# Side-chain swaps in a minibinder against a Bacillota group-specific protein

The target was a protein from Bacillota annotated as a group-specific protein, and the sequence used may represent a single domain of it.

Target sequence: MFYIQSLILRPNKKINDLSILKNNIDDYFVPLSNIEGLKNIKPQLDSYYLSGAIILKYGEKVLLDVTMWDLVDQLWAYFLNLIEEANETGESETYFPDQPLLLKMKSISNDMLLFQIGQQQKVLLPKLDFFESLLKNARSFFETMNFVLEENCDYEYELNKIDELQTKIKCM

The site lay mainly on strands, which contributed target Y58, K61, K104, K106, M112, L114, K122, V123 and L124, with I108 and S109 in a loop. The binder was a 68-residue minibinder, initially without a reliably modelled pose.

Starting sequence: MSKFLSVDAFLEAMLKAYEEKKGESAEKLLDLIERFADERPDISKDGSKESQERLERFQEEFLAILAQ

A model of the two together, with the target as the first chain:
Amino acid sequence: MFYIQSLILRPNKKINDLSILKNNIDDYFVPLSNIEGLKNIKPQLDSYYLSGAIILKYGEKVLLDVTMWDLVDQLWAYFLNLIEEANETGESETYFPDQPLLLKMKSISNDMLLFQIGQQQKVLLPKLDFFESLLKNARSFFETMNFVLEENCDYEYELNKIDELQTKIKCM
Amino acid sequence: MSKFLSVDAFLEAMLKAYEEKKGESAEKLLDLIERFADERPDISKDGSKESQERLERFQEEFLAILAQ
């Protein structure tokens, strides 16, 4: 069971202490579901340096949290590339856009994927469910940000890629 | 019949055991699964004695983890 949430960093917030973020999420971030909140901060957002976070959980395991904040639109785009390469060749890897944190996917079987975050955290995941959950939430992210940011952004390429990938991962 | 599993049956056995284990045993199984997946192309490449001995060593390690 996957839980995925996208968050946008509030403008003019500096994160000086990662240890307090998990208990103060609303002080630093606006969740993607809060459309009015996103529109309120829009005039201060830099669409070229869009900071945010992805929360990713599988069952009780937290795979990504707010301490791994980064350029969140680029991070979602990187996940699309990871899915495509893992689906085509059986493995893929990249780093977060603005930090040396590894993301790696390796097919273990037709049904199972090894997902690695950084050097230490590895988890076996149901491959198709994971890819579908990531693509669904990536679509929600890019559609919402297109709506909120209007002329300041254009995620049509990413949305077309998601359509393409949703078809490709079901082949076989 | 062989005392050891085929490559495919072995992978399936490890994945099933991983679903049932927790804690240190699960961590050891995950490490073994990843190492086997990395070596699988070489192990499956030919029917050599060396390849079979590598497969058997992986299976002996698997059984040792299960015994704990």

All structures and binding outcomes described here were predicted computationally, not measured. Each candidate carried swaps in the binder and was compared with the parent sequence, the best design up to that point.

## L to F at position 15 and I to F at position 33

This pair was predicted to be neutral. With or without the aromatic rings on helices 1 and 2, the binder had no dependable pose, and the parent sequence was kept.

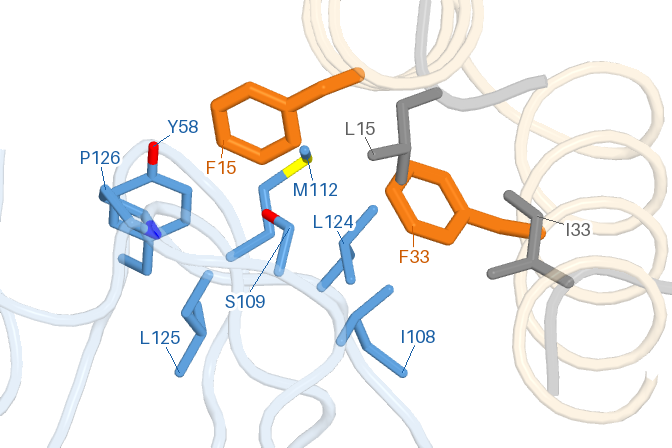
L to F at position 15 and I to F at position 33 near target I108, M112 and L124, with old side chains gray, new ones orange and target residues blue. Each close-up shows one of several predicted models, with close polar atoms joined by dashes; the text goes by what most predictions agree on, which may be fewer bonds.

## L to Y at position 30 and E to M at position 34

The candidate was a poorer predicted binder and was dropped. Its placement was as uncertain as that of the parent sequence, so no contacts could explain the effect of these helix 2 swaps.

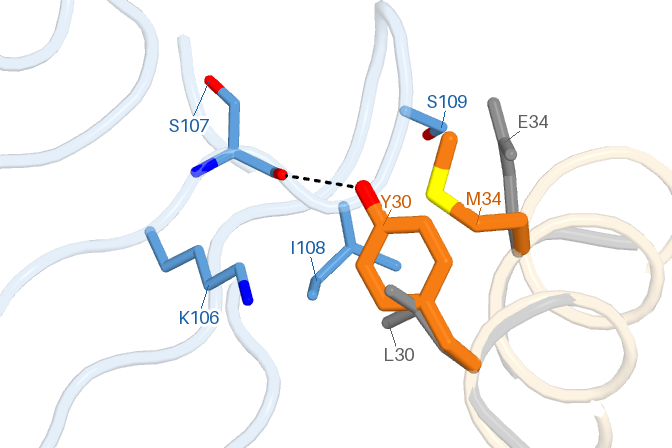
L to Y at position 30 and E to M at position 34 near target K106 and I108, with the old binder laid onto the new pose.

## L to V at position 30

The modelled interface improved greatly, and this candidate became the parent sequence. A well-defined pose emerged, with V30 on helix 2 resting against target K122 and L124. Valine is one carbon shorter than leucine, which may have let the helix settle against the strands.

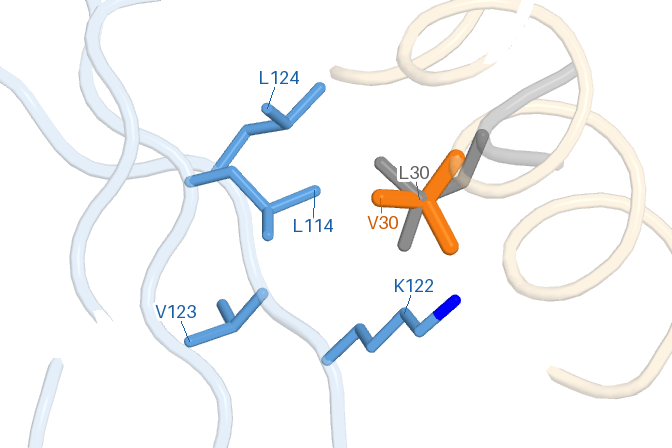
L to V at position 30 beside target L114, K122 and L124.

## Y to E at position 18 and D to Y at position 38

Together these swaps were predicted to diminish binding sharply, and were discarded. On helix 1, Y18 had hydrogen-bonded to target K61 and the backbone of L124, while also packing against L124. On helix 2, D38 had formed a salt bridge with target K106. Without both residues the pose became uncertain, although their shares of the loss could not be separated.

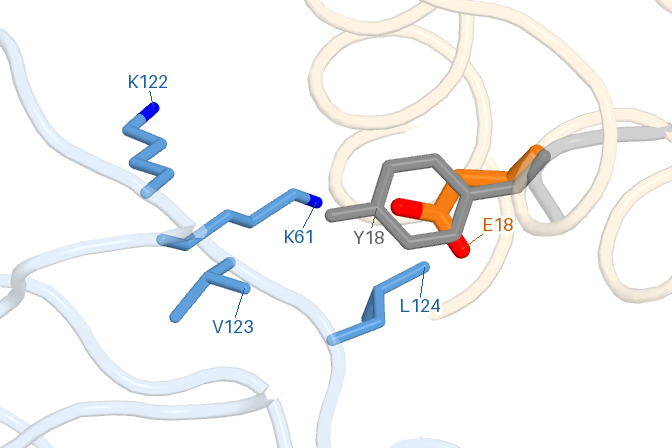
Y to E at position 18 near target K61 and L124, with the variant laid onto the earlier pose.

## D to N at position 38

Predicted to be deleterious, this swap was not kept. The salt bridge to target K106 gave way to a hydrogen bond, and binder E34 also lost its bridge to that lysine, although binder L11 gained contact with target I108. Because asparagine resembles aspartate in shape, the negative charge was probably what mattered.

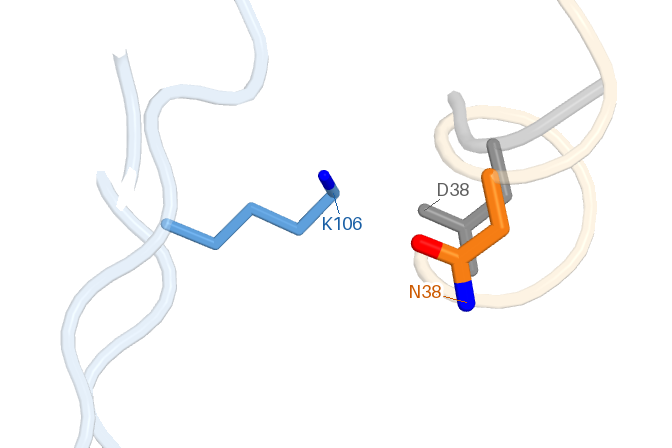
D to N at position 38 beside target K106.

## E to Q at position 12 and E to F at position 19

This candidate was a better predicted binder and became the parent sequence. Neither helix 1 glutamate had touched the target consistently, nor did Q12. F19, however, lay against target M112 and L124, and binder A37 gained contact with target I108. Covering that nonpolar surface plausibly helped, but neither swap was tested alone.

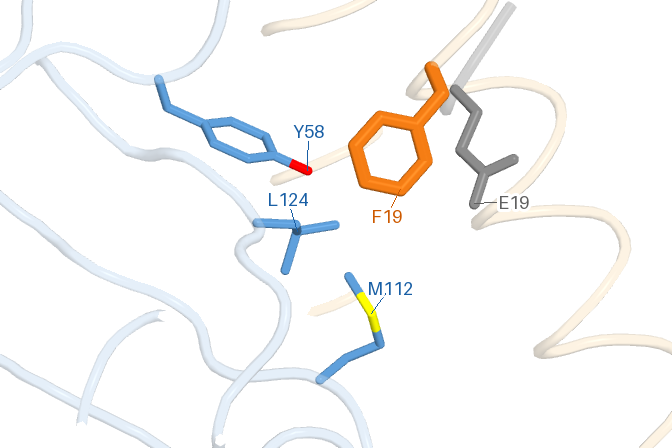
E to F at position 19 near target Y58, M112 and L124.

## V to L at position 30

Restoring leucine was predicted to be strongly deleterious, so valine stayed. L30 reached target L114 as well as K122 and L124, but its neighbours paid a price: binder Y18 lost its hydrogen bond to the target L124 backbone, I33 its packing on target L124, and E34 its bridge to target K104. The longer side chain seemed to disturb the surrounding fit.

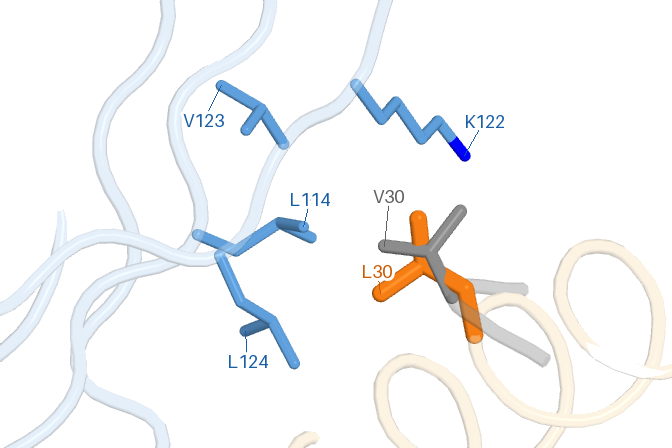
V to L at position 30 beside target L114, K122 and L124.

## L to Y at position 15 and Y to M at position 18

The modelled interface deteriorated severely, leaving no trustworthy pose, and the pair was rejected. On helix 1, L15 had leaned on target M112, where tyrosine may have been too bulky. Methionine, meanwhile, lacked the hydroxyl needed to reproduce the hydrogen bonding of Y18. Either change could have been responsible.

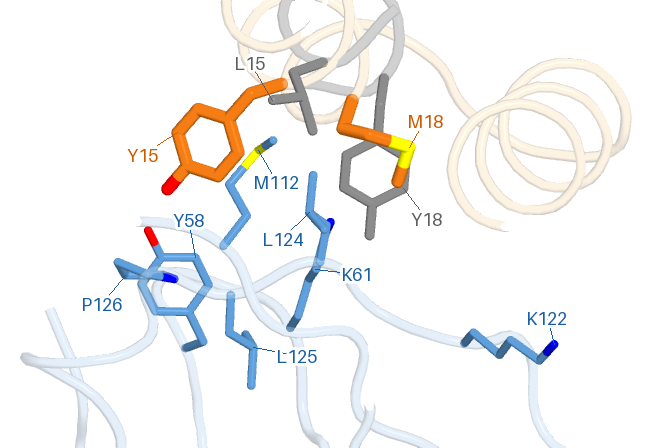
L to Y at position 15 and Y to M at position 18 near target K61, M112 and L124.

## D to H at position 31 and A to M at position 37

A much poorer predicted binder resulted, and the parent sequence stood. On helix 2, H31 still touched target K122 but lacked the salt bridge of D31, while M37 met target I108 as alanine had. Binder I33 lost contact with target L124, and binder E34 lost both its bridge to target K104 and its packing on K106. Lost charge, added bulk or both may have shifted the helix.

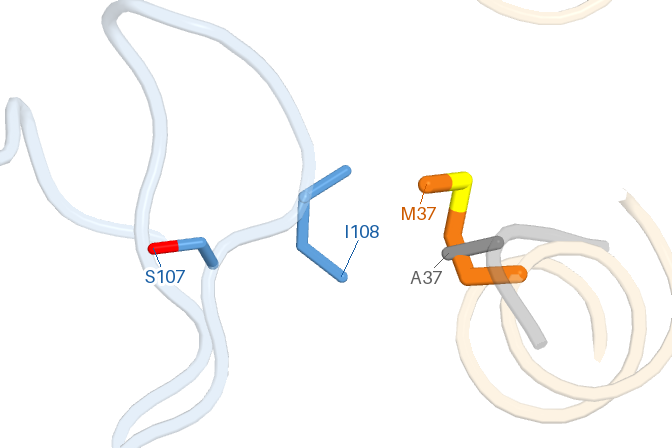
A to M at position 37 beside target S107 and I108.

## I to Y at position 33

This swap was predicted to diminish binding greatly and was set aside. Like isoleucine, tyrosine sat against target I108 and L124, and binder F19 gained contact with target Y58. However, binder Y18 lost its hydrogen bond to target K61, and E34 its bridge to target K104, suggesting that the ring pushed its neighbours out of place.

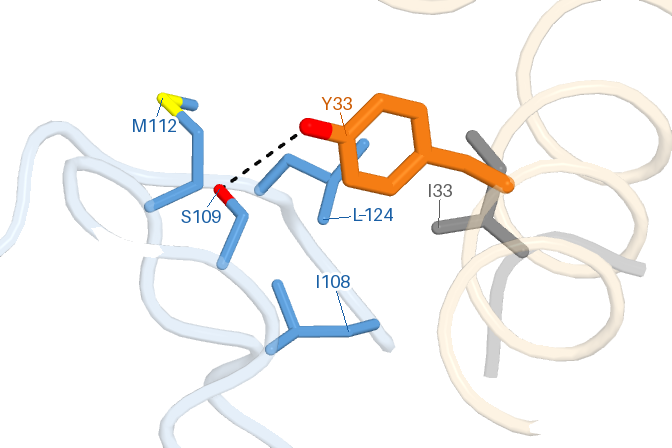
I to Y at position 33 near target I108, M112 and L124.

## E to V at position 34

The candidate was a far poorer predicted binder and was not retained. E34 had formed salt bridges with target K104, K106 and K122 while packing against K106 and L114. Valine preserved the packing but none of the bridges, pointing to the carboxylate as the valuable feature.

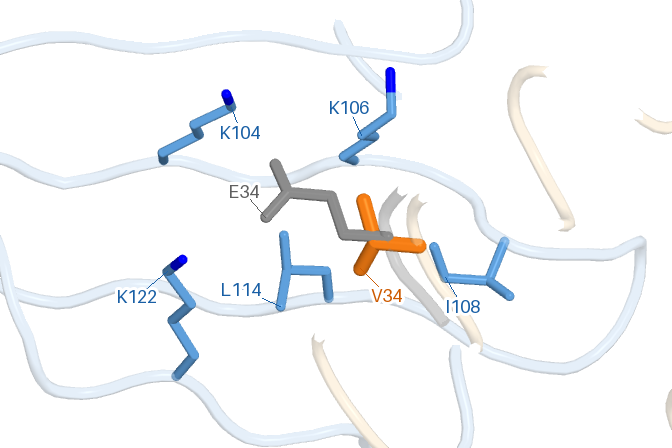
E to V at position 34 among target K104, K106, L114 and K122.

## V to E at position 30

Glutamate was predicted to be highly deleterious, and valine was again kept. The packing on target K122 and L124 gave way to an uncertain pose. Despite the nearby lysine, a longer, charged side chain probably suited this snug, partly nonpolar spot badly.

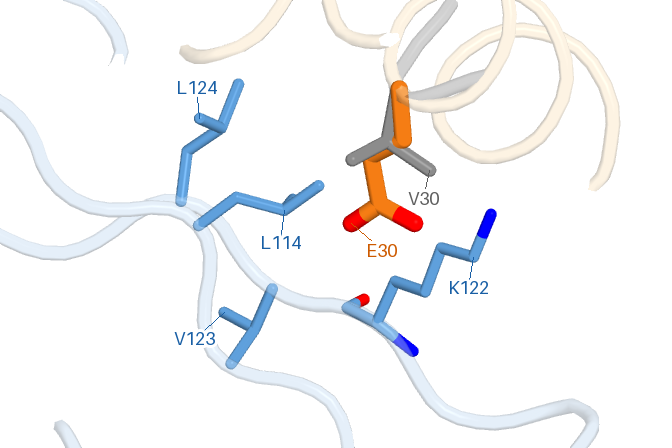
V to E at position 30 near target L114, K122 and L124.

## E to I at position 34 and R to V at position 40

With these helix 2 swaps the modelled interface deteriorated markedly, and both were abandoned. The binder could no longer be placed reliably. R40 had only grazed target I108, so removing the lysine-pairing charge of E34 was the likelier cause, as valine at position 34 had suggested.

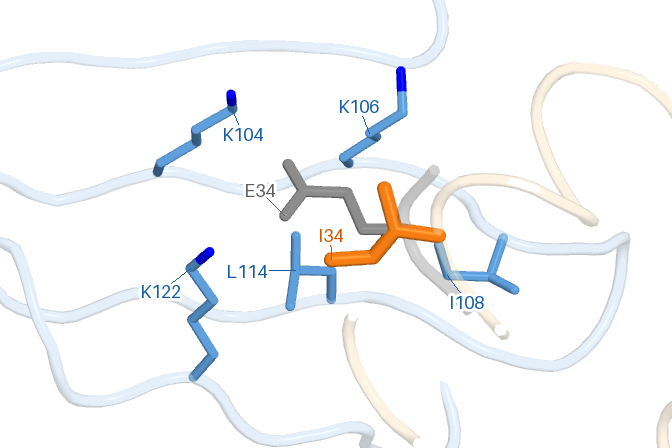
E to I at position 34 among target K104, K106, L114 and K122.

## V to K at position 30 and E to R at position 34

This combination was predicted to diminish binding drastically and went no further. Two long, positive side chains replaced the compact valine and the bridging glutamate, and no clear pose remained. Repulsion from the target lysines was a likely contributor.

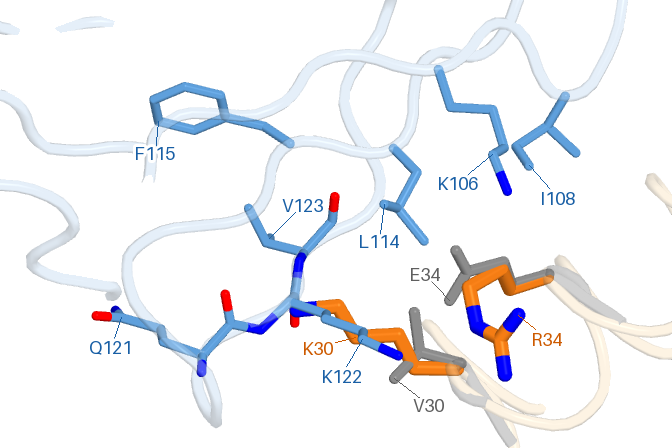
V to K at position 30 and E to R at position 34 near target K106, L114 and K122, with the variant laid onto the earlier pose.

## L to Y at position 15 and E to H at position 34

The pair gave a much poorer predicted binder with no settled pose, and was discarded. Histidine could not supply the negative charge that the target lysines had paired with. That loss may have sufficed, leaving the effect of tyrosine near target M112 unresolved.

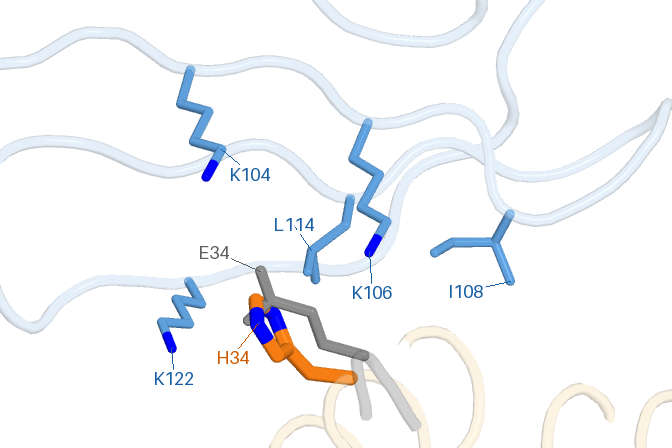
E to H at position 34 among target K104, K106, L114 and K122.

## K to R at position 3 and L to I at position 15

These swaps were predicted to boost binding, and both were carried forward. Position 3, in a loop, made no lasting target contact with either residue. L15 had touched target M112, whereas I15 reached both M112 and L124. Its different branching may have fitted the patch better, though a contribution from R3 was not excluded.

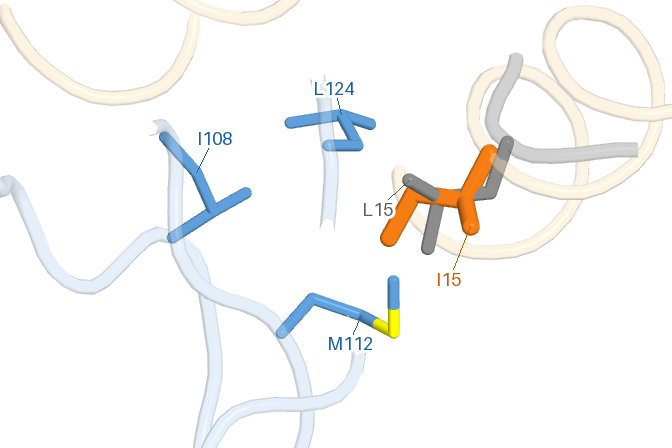
L to I at position 15 near target I108, M112 and L124.

## I to T at position 33 and A to F at position 37

The modelled interface deteriorated substantially, and the parent sequence was retained. T33 kept contact with target L124 but lost I108, while F37 spread over target I108 and S109, where alanine had only brushed I108. Binder L11 gained target M112, and F19 moved from target M112 to Y58. The hydrogen bond from binder Y18 to target K61 and the bridge from binder D31 to target K122 disappeared. The new packing apparently could not offset these losses.

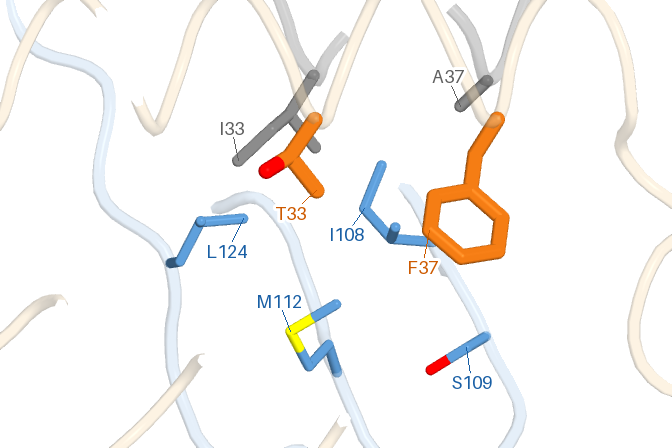
I to T at position 33 and A to F at position 37 near target I108, S109 and L124.

## The resulting design and the preferences of the target

The best design combined R3, Q12, I15, F19 and V30. It was a far better predicted binder than the starting sequence, with a confidently modelled interface.

Final sequence: MSRFLSVDAFLQAMIKAYFEKKGESAEKLVDLIERFADERPDISKDGSKESQERLERFQEEFLAILAQ

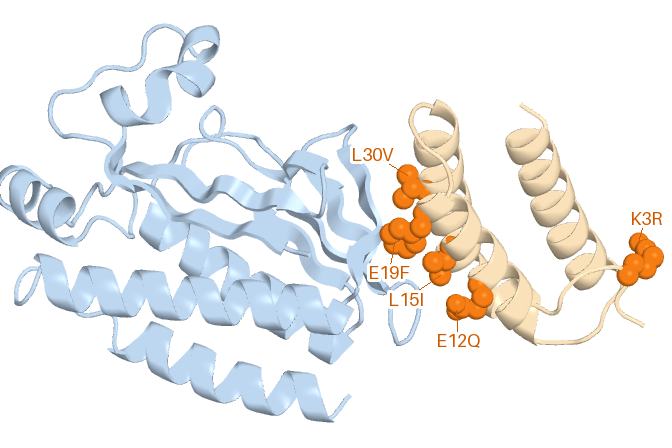
The final complex, with the target pale blue, the binder pale orange and side chains that differ from the start as orange spheres.

The predictions favored a binder that answered two features of the target. The nonpolar patch of target I108, M112, L114 and L124 was covered by binder L11, I15, F19, V30 and I33, with compact valine preferred at position 30 and isoleucine preferred over tyrosine at 33. The target lysines called for acids: binder E34 paired with K104, K106 and K122, D38 with K106, and D31 with K122. Binder Y18 joined both kinds of chemistry, packing on target L124 and hydrogen-bonding to its backbone and to K61.

The predictions disfavored removing the negative charge at binder position 34 or 38, and placing longer or charged side chains at 30. Replacing Y18 or D31, enlarging A37 and putting tyrosine at 15 also fared badly, but only in paired swaps, so those cautions were less certain. Added packing was not favored when it came at the expense of the surrounding salt bridges and hydrogen bonds.